# A minibinder against a phytocyanin domain

An isoleucine in a surface loop marked the centre of this site, its branched hydrocarbon side chain surrounded by hydrophobic residues of the binder. It belonged to the target, a phytocyanin domain-containing protein from a monocot plant (Liliopsida), and the binder was a 65-residue minibinder with three helices.

Target sequence: MKKLILVVIWGTFLTGGQQRSAAVEHIVGNSTWTIPASNSYYNDWARNTTFLVGDDLVFKFETGFYDMIQVSREEYEGCRYENPYRSFVIGPAKITFREEGTFYYLCSFGNYCSLGMNFYVYVQA

Starting binder: MSPVEELRRIFRDHIAKTGGTNQYPIPNSLYRRAKELMSQLNAEEKEELRRIMAELKREFPDYFQ

This is the structural model for those sequences.
């Protein structure tokens, strides 16, 4: 009871409460989607953020300068994108999480992925 | 057709097919072609692409929300 009440009051969906809180729009990195100052910047941001089914990710970038590619775990670990699940070349790009899981993102331009334009998220129901 | 004009066609056709929403990825073959074309653009052509994207944003504002 105590956990369920806390979840409902605060709007956390760990238990799936009676009514979900409003969907959250997450601005990736809280800024523009660009080559970061540190290789861990986007993953540090992602690990400090809670992602739920129904939430949105927004990638703020100018068309022609960056892209956003959703890839497999194996492709992500190698900064590869030969068979992407989803590709976005027009900025800004917005996606909605439709299911729980782990999802992997990168930029395919030049060496930008190896420079830190990559991250993954855990999405909870 | 110039690289920028081909990009305009690819992007506009894609945006129109989505019903004007930015929830649909571009198909992989068009992604690869668009990326190839974007890699060829000089500074003048990138500026023209900016003008094209501003026009598309006015035509399909919901896509760029």
């Amino acid at each position: 009871m105590k956990k369920l009440i806390l979840v409902v009051i605060w709007g956390t969906f760990l238990t799936g409460g009676q009514q979900r809180s409003a969907a959250v729009e997450h601005i990736v990195g809280n800024s523009t989607w660009t080559i970061p100052a540190s290789n861990s910047y986007y993953n540090d941001w992602a690990r400090n953020t809670t992602f739920l089914v129904g939430d949105d990710l927004v990638f703020k970038f100018e068309t022609g300068f960056y892209d956003m590619i959703q890839v497999s775990r194996e492709e992500y670990e190698g900064c590869r994108y030969e068979n992407p699940y989803r590709s976005f070349v027009i900025g800004p790009a917005k996606i909605t999480f439709r299911e729980e899981g782990t999802f992997y993102y990168l930029c395919s331009f030049g060496n930008y992925c190896s420079l830190g334009m990559n991250f993954y998220v855990y999405v909870q129901a | 057709m110039s690289p920028v004009e081909e990009l305009r066609r690819i992007f506009r056709d894609h945006i129109a097919k989505t019903g004007g929403t930015n929830q649909y990825p571009i198909p992989n073959s068009l992604y690869r072609r668009a990326k190839e074309l974007m890699s060829q653009l000089n500074a003048e052509e990138k500026e023209e692409l900016r003008r094209i994207m501003a026009e598309l944003k006015r035509e399909f504002p919901d896509y760029f929300q």

All structures and outcomes here came from computational prediction, and none was confirmed by experiment.

That isoleucine was target I90, and binder F11, I15, Y63 and F64 all rested against it. The binder's long loop followed the target from R86 to V89, helix 2 reached target Y81, S108 and F109, and helix 3 met target E62 and T63. Each mutant carried one mutation in the binder and was compared with the baseline, the best design up to that point.

## Helix 3 and the binder's tail

L49Y was expected to be a much weaker binder than the starting design. L49, in helix 3, had only grazed target T63 and G64, yet with tyrosine there the complex could not be modelled with confidence. The larger ring may have crowded the interface or the binder's own helices, but without a reliable structure that remained a guess.

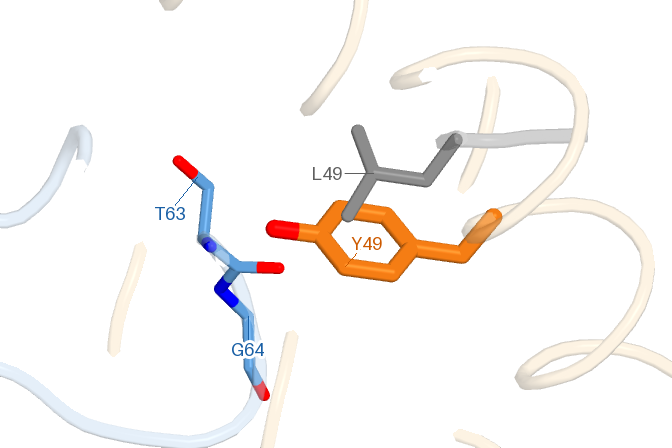
L49Y beside target T63 and G64, with the old side chain in gray, the new one in orange and the target's residues in blue. Each close-up shows one of several predicted models, with close polar atoms joined by dashes; a bond that most other predictions lack is treated as absent in the text.

With F64H, the mutant was expected to bind about as well as the baseline, which stayed unchanged. F64, in the binder's tail, had leaned on target I90. Histidine lay against target P92 instead, and binder Q23 picked up a contact with target K94. This end of the binder apparently had room for a smaller, more polar ring.

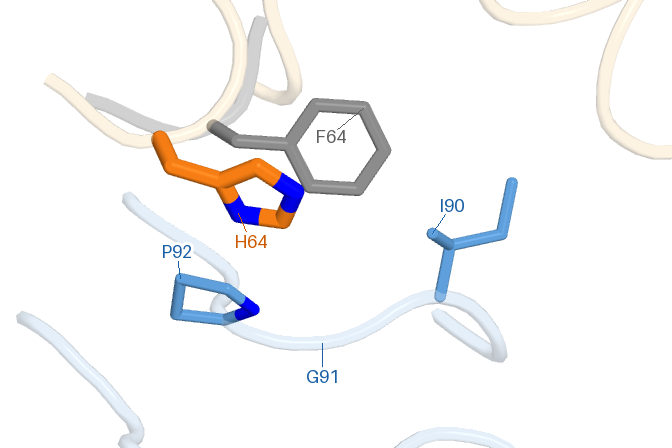
F64H with target I90, G91 and P92.

## The long loop and the target's strands

A weaker binder was expected from P25V, and it was dropped. Valine touched target R86 and F88 just as proline had, and binder A34 gained a contact with target V89. However, the neighbouring binder I26 lost its backbone hydrogen bond to target S87. Valine branches close to the main chain, so it may have nudged the loop out of alignment with the strand.

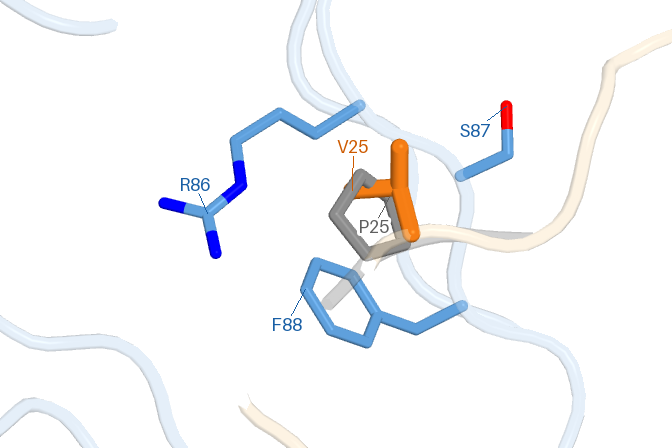
P25V with target R86, S87 and F88.

P25S left the expected binding strength essentially unchanged and was not adopted. Serine kept the contacts with target R86 and F88 and added S87, while the backbone bond from binder I26 survived. Proline's ring was therefore dispensable here. Taken together, the two mutants suggested that preserving the backbone pairing mattered more than a hydrophobic side chain.

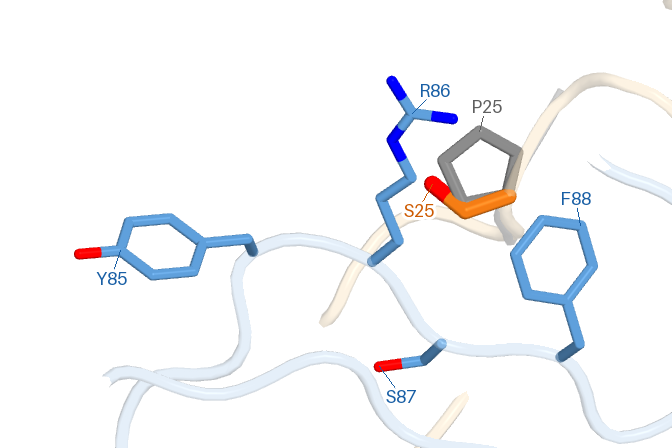
P25S alongside target Y85, R86, S87 and F88.

Q23L was expected to be a weaker binder than the baseline. The loop glutamine had only brushed target K94, T96 and R98. Leucine settled against K94, while binder N28 stopped packing against target P84. These polar, partly charged surroundings may have suited an amide better than a hydrocarbon.

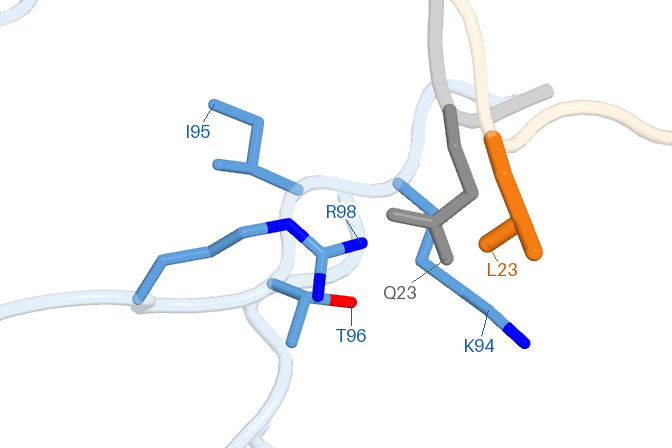
Q23L near target K94, I95, T96 and R98.

## The faces of helices 1 and 2

For I15W, the expectation was a far weaker binder. Tryptophan still touched target I90 from helix 1, as isoleucine had, and binder N22 even gained a hydrogen bond to the I90 backbone. The contacts did not explain the decline, although the bulky indole may have fitted poorly among the other side chains around I90.

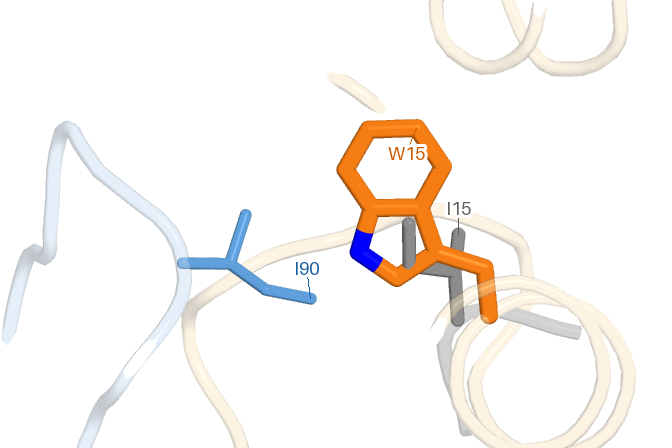
I15W against target I90.

K35R was expected to be neither a stronger nor a weaker binder, so lysine stayed. From helix 2, K35 had hydrogen bonded to target Y81 and to the side chain and backbone of target S108. Arginine kept the bonds to S108, gave up Y81, formed a salt bridge with target D67 and lay against target F109. Binder Y31 also reached target P84. Either long, positive side chain seemed to suit this oxygen-rich patch, and the new salt bridge brought no net advantage.

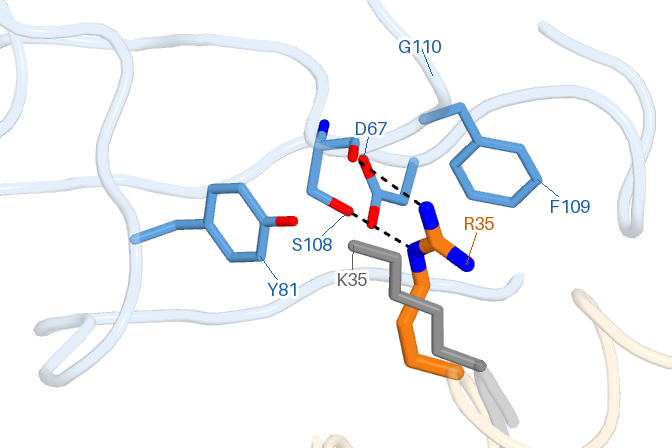
K35R among target D67, Y81, S108, F109 and G110.

The N28P mutant was expected to be a stronger binder and became the new baseline. N28, at the start of helix 2, had touched target P84 and hydrogen bonded to its backbone, whereas proline made no lasting contact. Binder R32 also lost its bond to the backbone of target E82, and binder I26 stopped packing against target S87. In exchange, binder N22 gained a hydrogen bond to the backbone of target I90 and a backbone pairing with target K94. Proline often fits the first turn of a helix, and its rigidity may have helped seat the preceding loop.

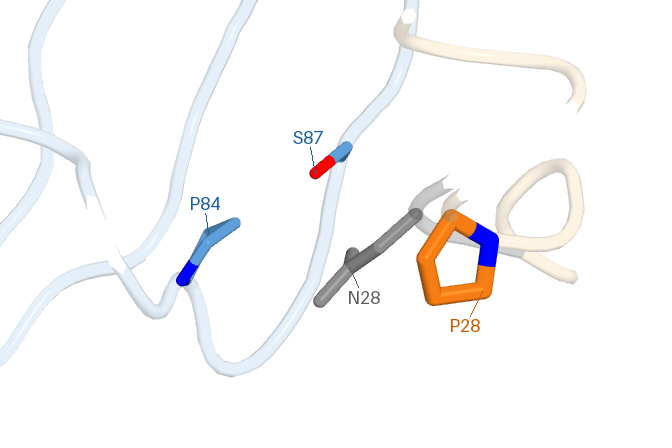
N28P with target P84 and S87.

F11N, made on this new baseline, was expected to be a much weaker binder. F11 had reached from helix 1 across target T63, V89 and I90, but asparagine touched only I90. The long loop shifted too: binder N22 lost its bond to the I90 backbone, although binder Q23 found one to target T96. A small amide probably could not replace the ring's broad nonpolar surface.

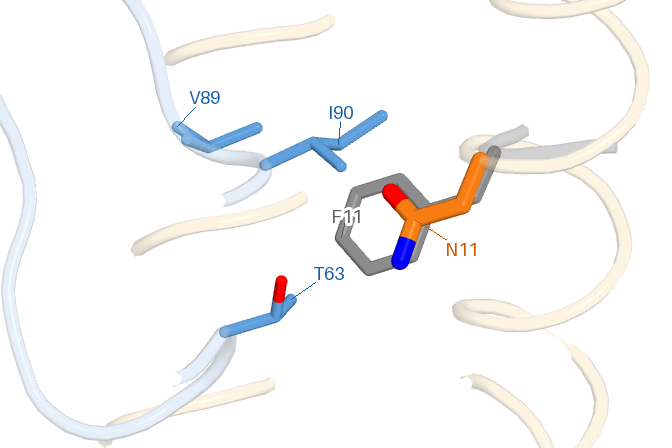
F11N with target T63, V89 and I90.

## Around the target's I90 loop and T63

N22K was also expected to be a far weaker binder. In the baseline, this loop asparagine hydrogen bonded to the backbone of target I90 and P92, touched target A93 and paired its own backbone with target K94. Lysine held none of these contacts, and binder P25 came away from target S87. A short amide can both donate and accept hydrogen bonds at close range, a job for which the long, charged lysine was probably ill suited.

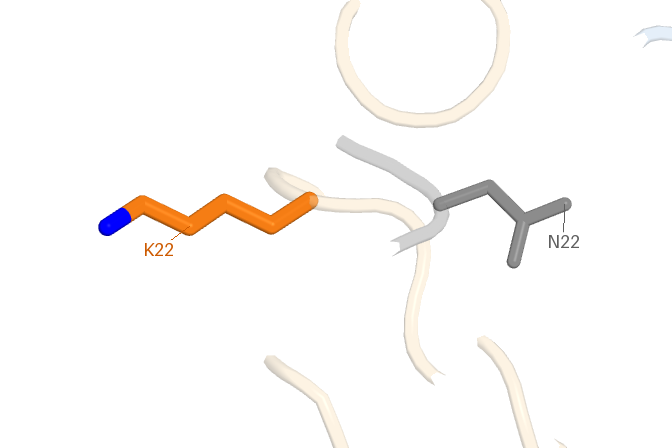
N22K, with the old binder laid onto the new pose and no target residue near enough to be drawn.

A much weaker binder was expected of M53K. Methionine had rested on target T63 from helix 3, and the lysine mutant gave no trustworthy model of the complex. The two side chains are similar in length, so the likely difficulty was a charge placed where nonpolar packing had been.

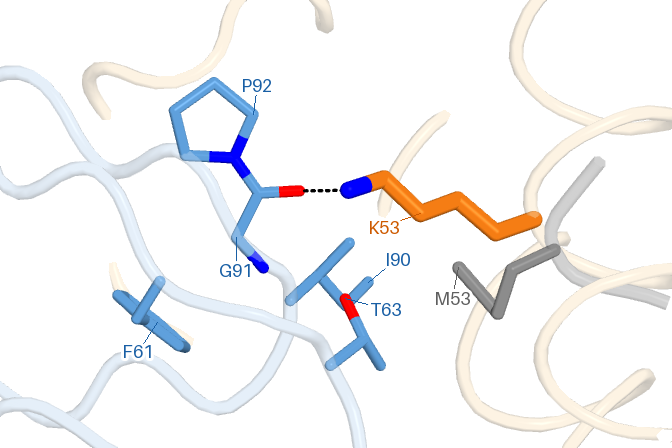
M53K with target F61, T63, I90, G91 and P92.

F11Y added only a hydroxyl group, yet it was expected to be a substantially weaker binder. Tyrosine kept the contacts with target T63, V89 and I90. Elsewhere, binder N22 lost its bond to the I90 backbone and its contact with target A93, and binder I26 replaced P25 against target S87. The hydroxyl may have been hard to accommodate. Along with F11N, this pointed to a need for a large, wholly nonpolar side chain.

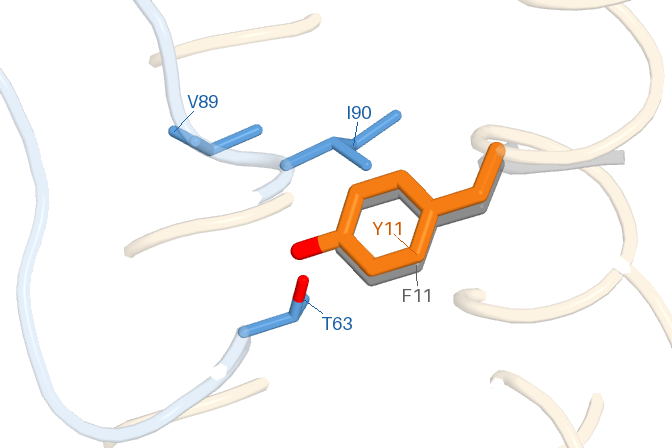
F11Y with target T63, V89 and I90.

## Near target F88 and V89

With Y24K, the mutant was expected to be a stronger binder, and it became the baseline, keeping N28P. Tyrosine and lysine alike only skimmed target F88. The gains appeared next door in the loop, where binder N22 now lay against F88 and binder Q23 against target K94. The benefit was probably indirect, through the way the loop sat.

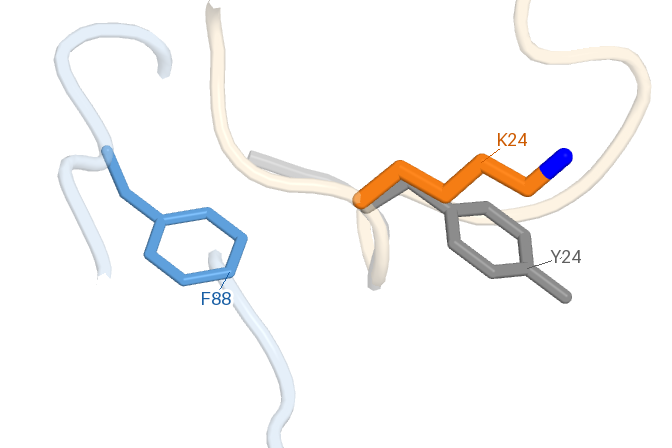
Y24K beside target F88.

M38L was expected to be a weaker binder than that baseline. Methionine had extended from helix 2 to target G64, V89 and F109, but leucine reached only G64. Binder N22 also lost its contacts with target F88 and A93 and its bond to the I90 backbone. Leucine is hydrophobic too, so the difference probably lay in the reach and flexibility of methionine's unbranched chain.

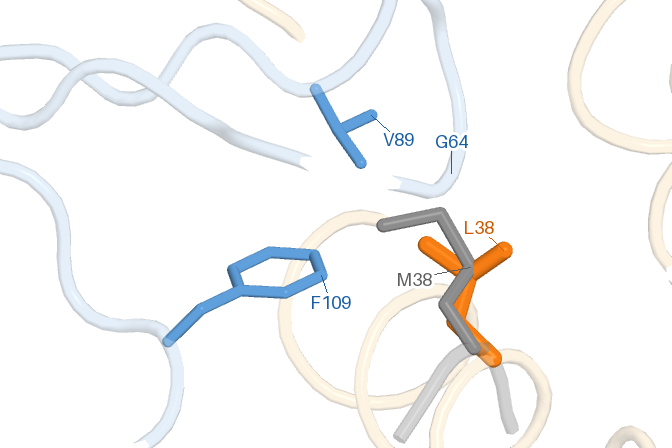
M38L with target G64, V89 and F109.

For M53S, a far weaker binder was expected. Serine hardly reached target T63, on which methionine had rested, and binder N22 lost the same contacts as in M38L. Lysine had offered length with a charge, while serine was short and polar. Both results were consistent with a need for nonpolar bulk here.

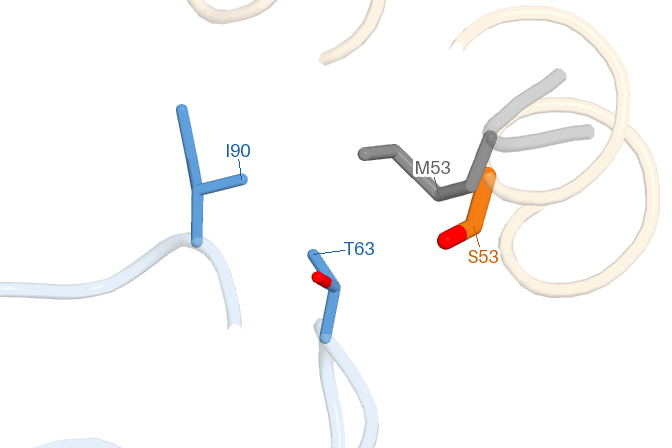
M53S with target T63 and I90.

The I26V mutant was expected to be a much weaker binder. Valine preserved both the backbone bond to target S87 and the packing against target V89. Further along the loop, however, binder N22 lost target F88 and its bonds to the backbone of target I90 and P92, with binder Q23 bonding to P92 instead. Removing one carbon may have loosened the packing that positioned the loop.

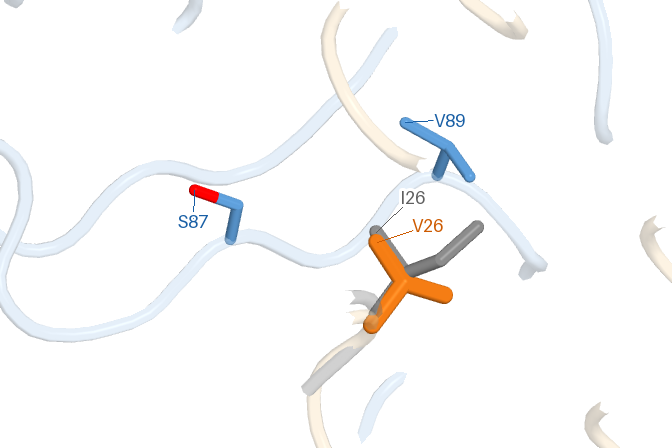
I26V with target S87 and V89.

K24S was expected to be a considerably weaker binder, and lysine was retained. Serine, like lysine, had only a glancing contact with target F88. Binder N22 lost F88 and its bond to the backbone of target I90, and binder R50 came away from target F65. Lysine had thus outperformed both a large aromatic and a small polar residue, for reasons its own contacts did not reveal.

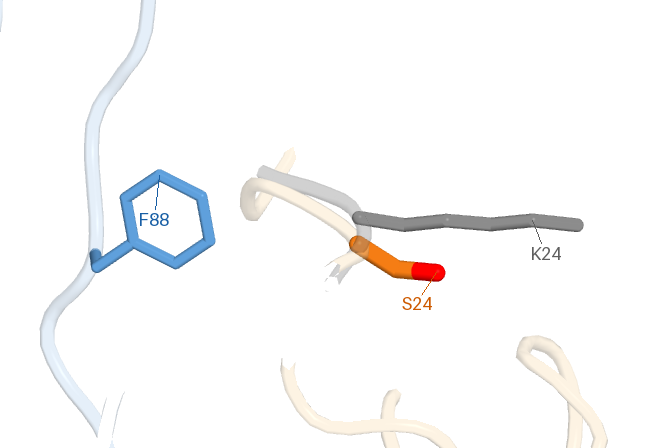
K24S beside target F88.

## The whole interface

The best design was Y24K/N28P, which was confidently modelled and expected to be a stronger binder than the starting design. Neither new side chain made a firm contact with the target.

Final binder: MSPVEELRRIFRDHIAKTGGTNQKPIPPSLYRRAKELMSQLNAEEKEELRRIMAELKREFPDYFQ

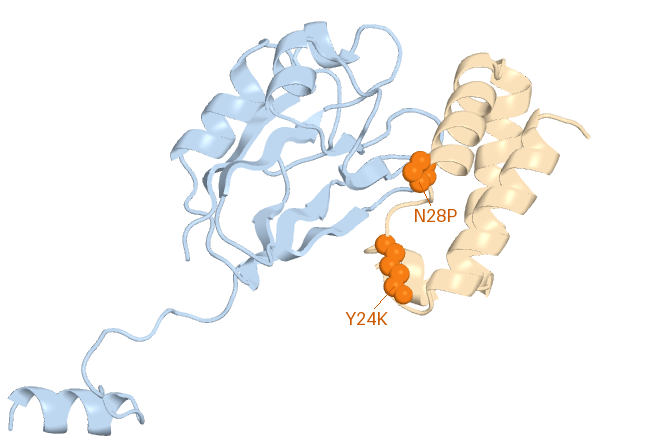
The final complex, with the target in pale blue, the binder in pale orange and the side chains of Y24K/N28P as orange spheres.

## What this target wants from a binder

The predictions favored close nonpolar packing around target T63, V89 and I90: phenylalanine at binder position 11, isoleucine at 15 and 26, methionine at 38 and 53, and leucine at 49. They disfavored polar groups at 11 and 53, larger rings at 15 and 49, and shorter side chains at 26 and 38.

They also favored a loop that met the target's backbone, with binder N22 bonding to target I90, P92 and K94, and binder I26 to target S87. Lysine at 24 and proline at 28 appeared to support that arrangement. Lysine at 22, leucine at 23, serine at 24 and valine at 25 were changes to avoid.

There was more freedom elsewhere. Lysine or arginine at binder position 35 suited the patch around target S108, proline or serine served at 25, and phenylalanine or histidine at 64.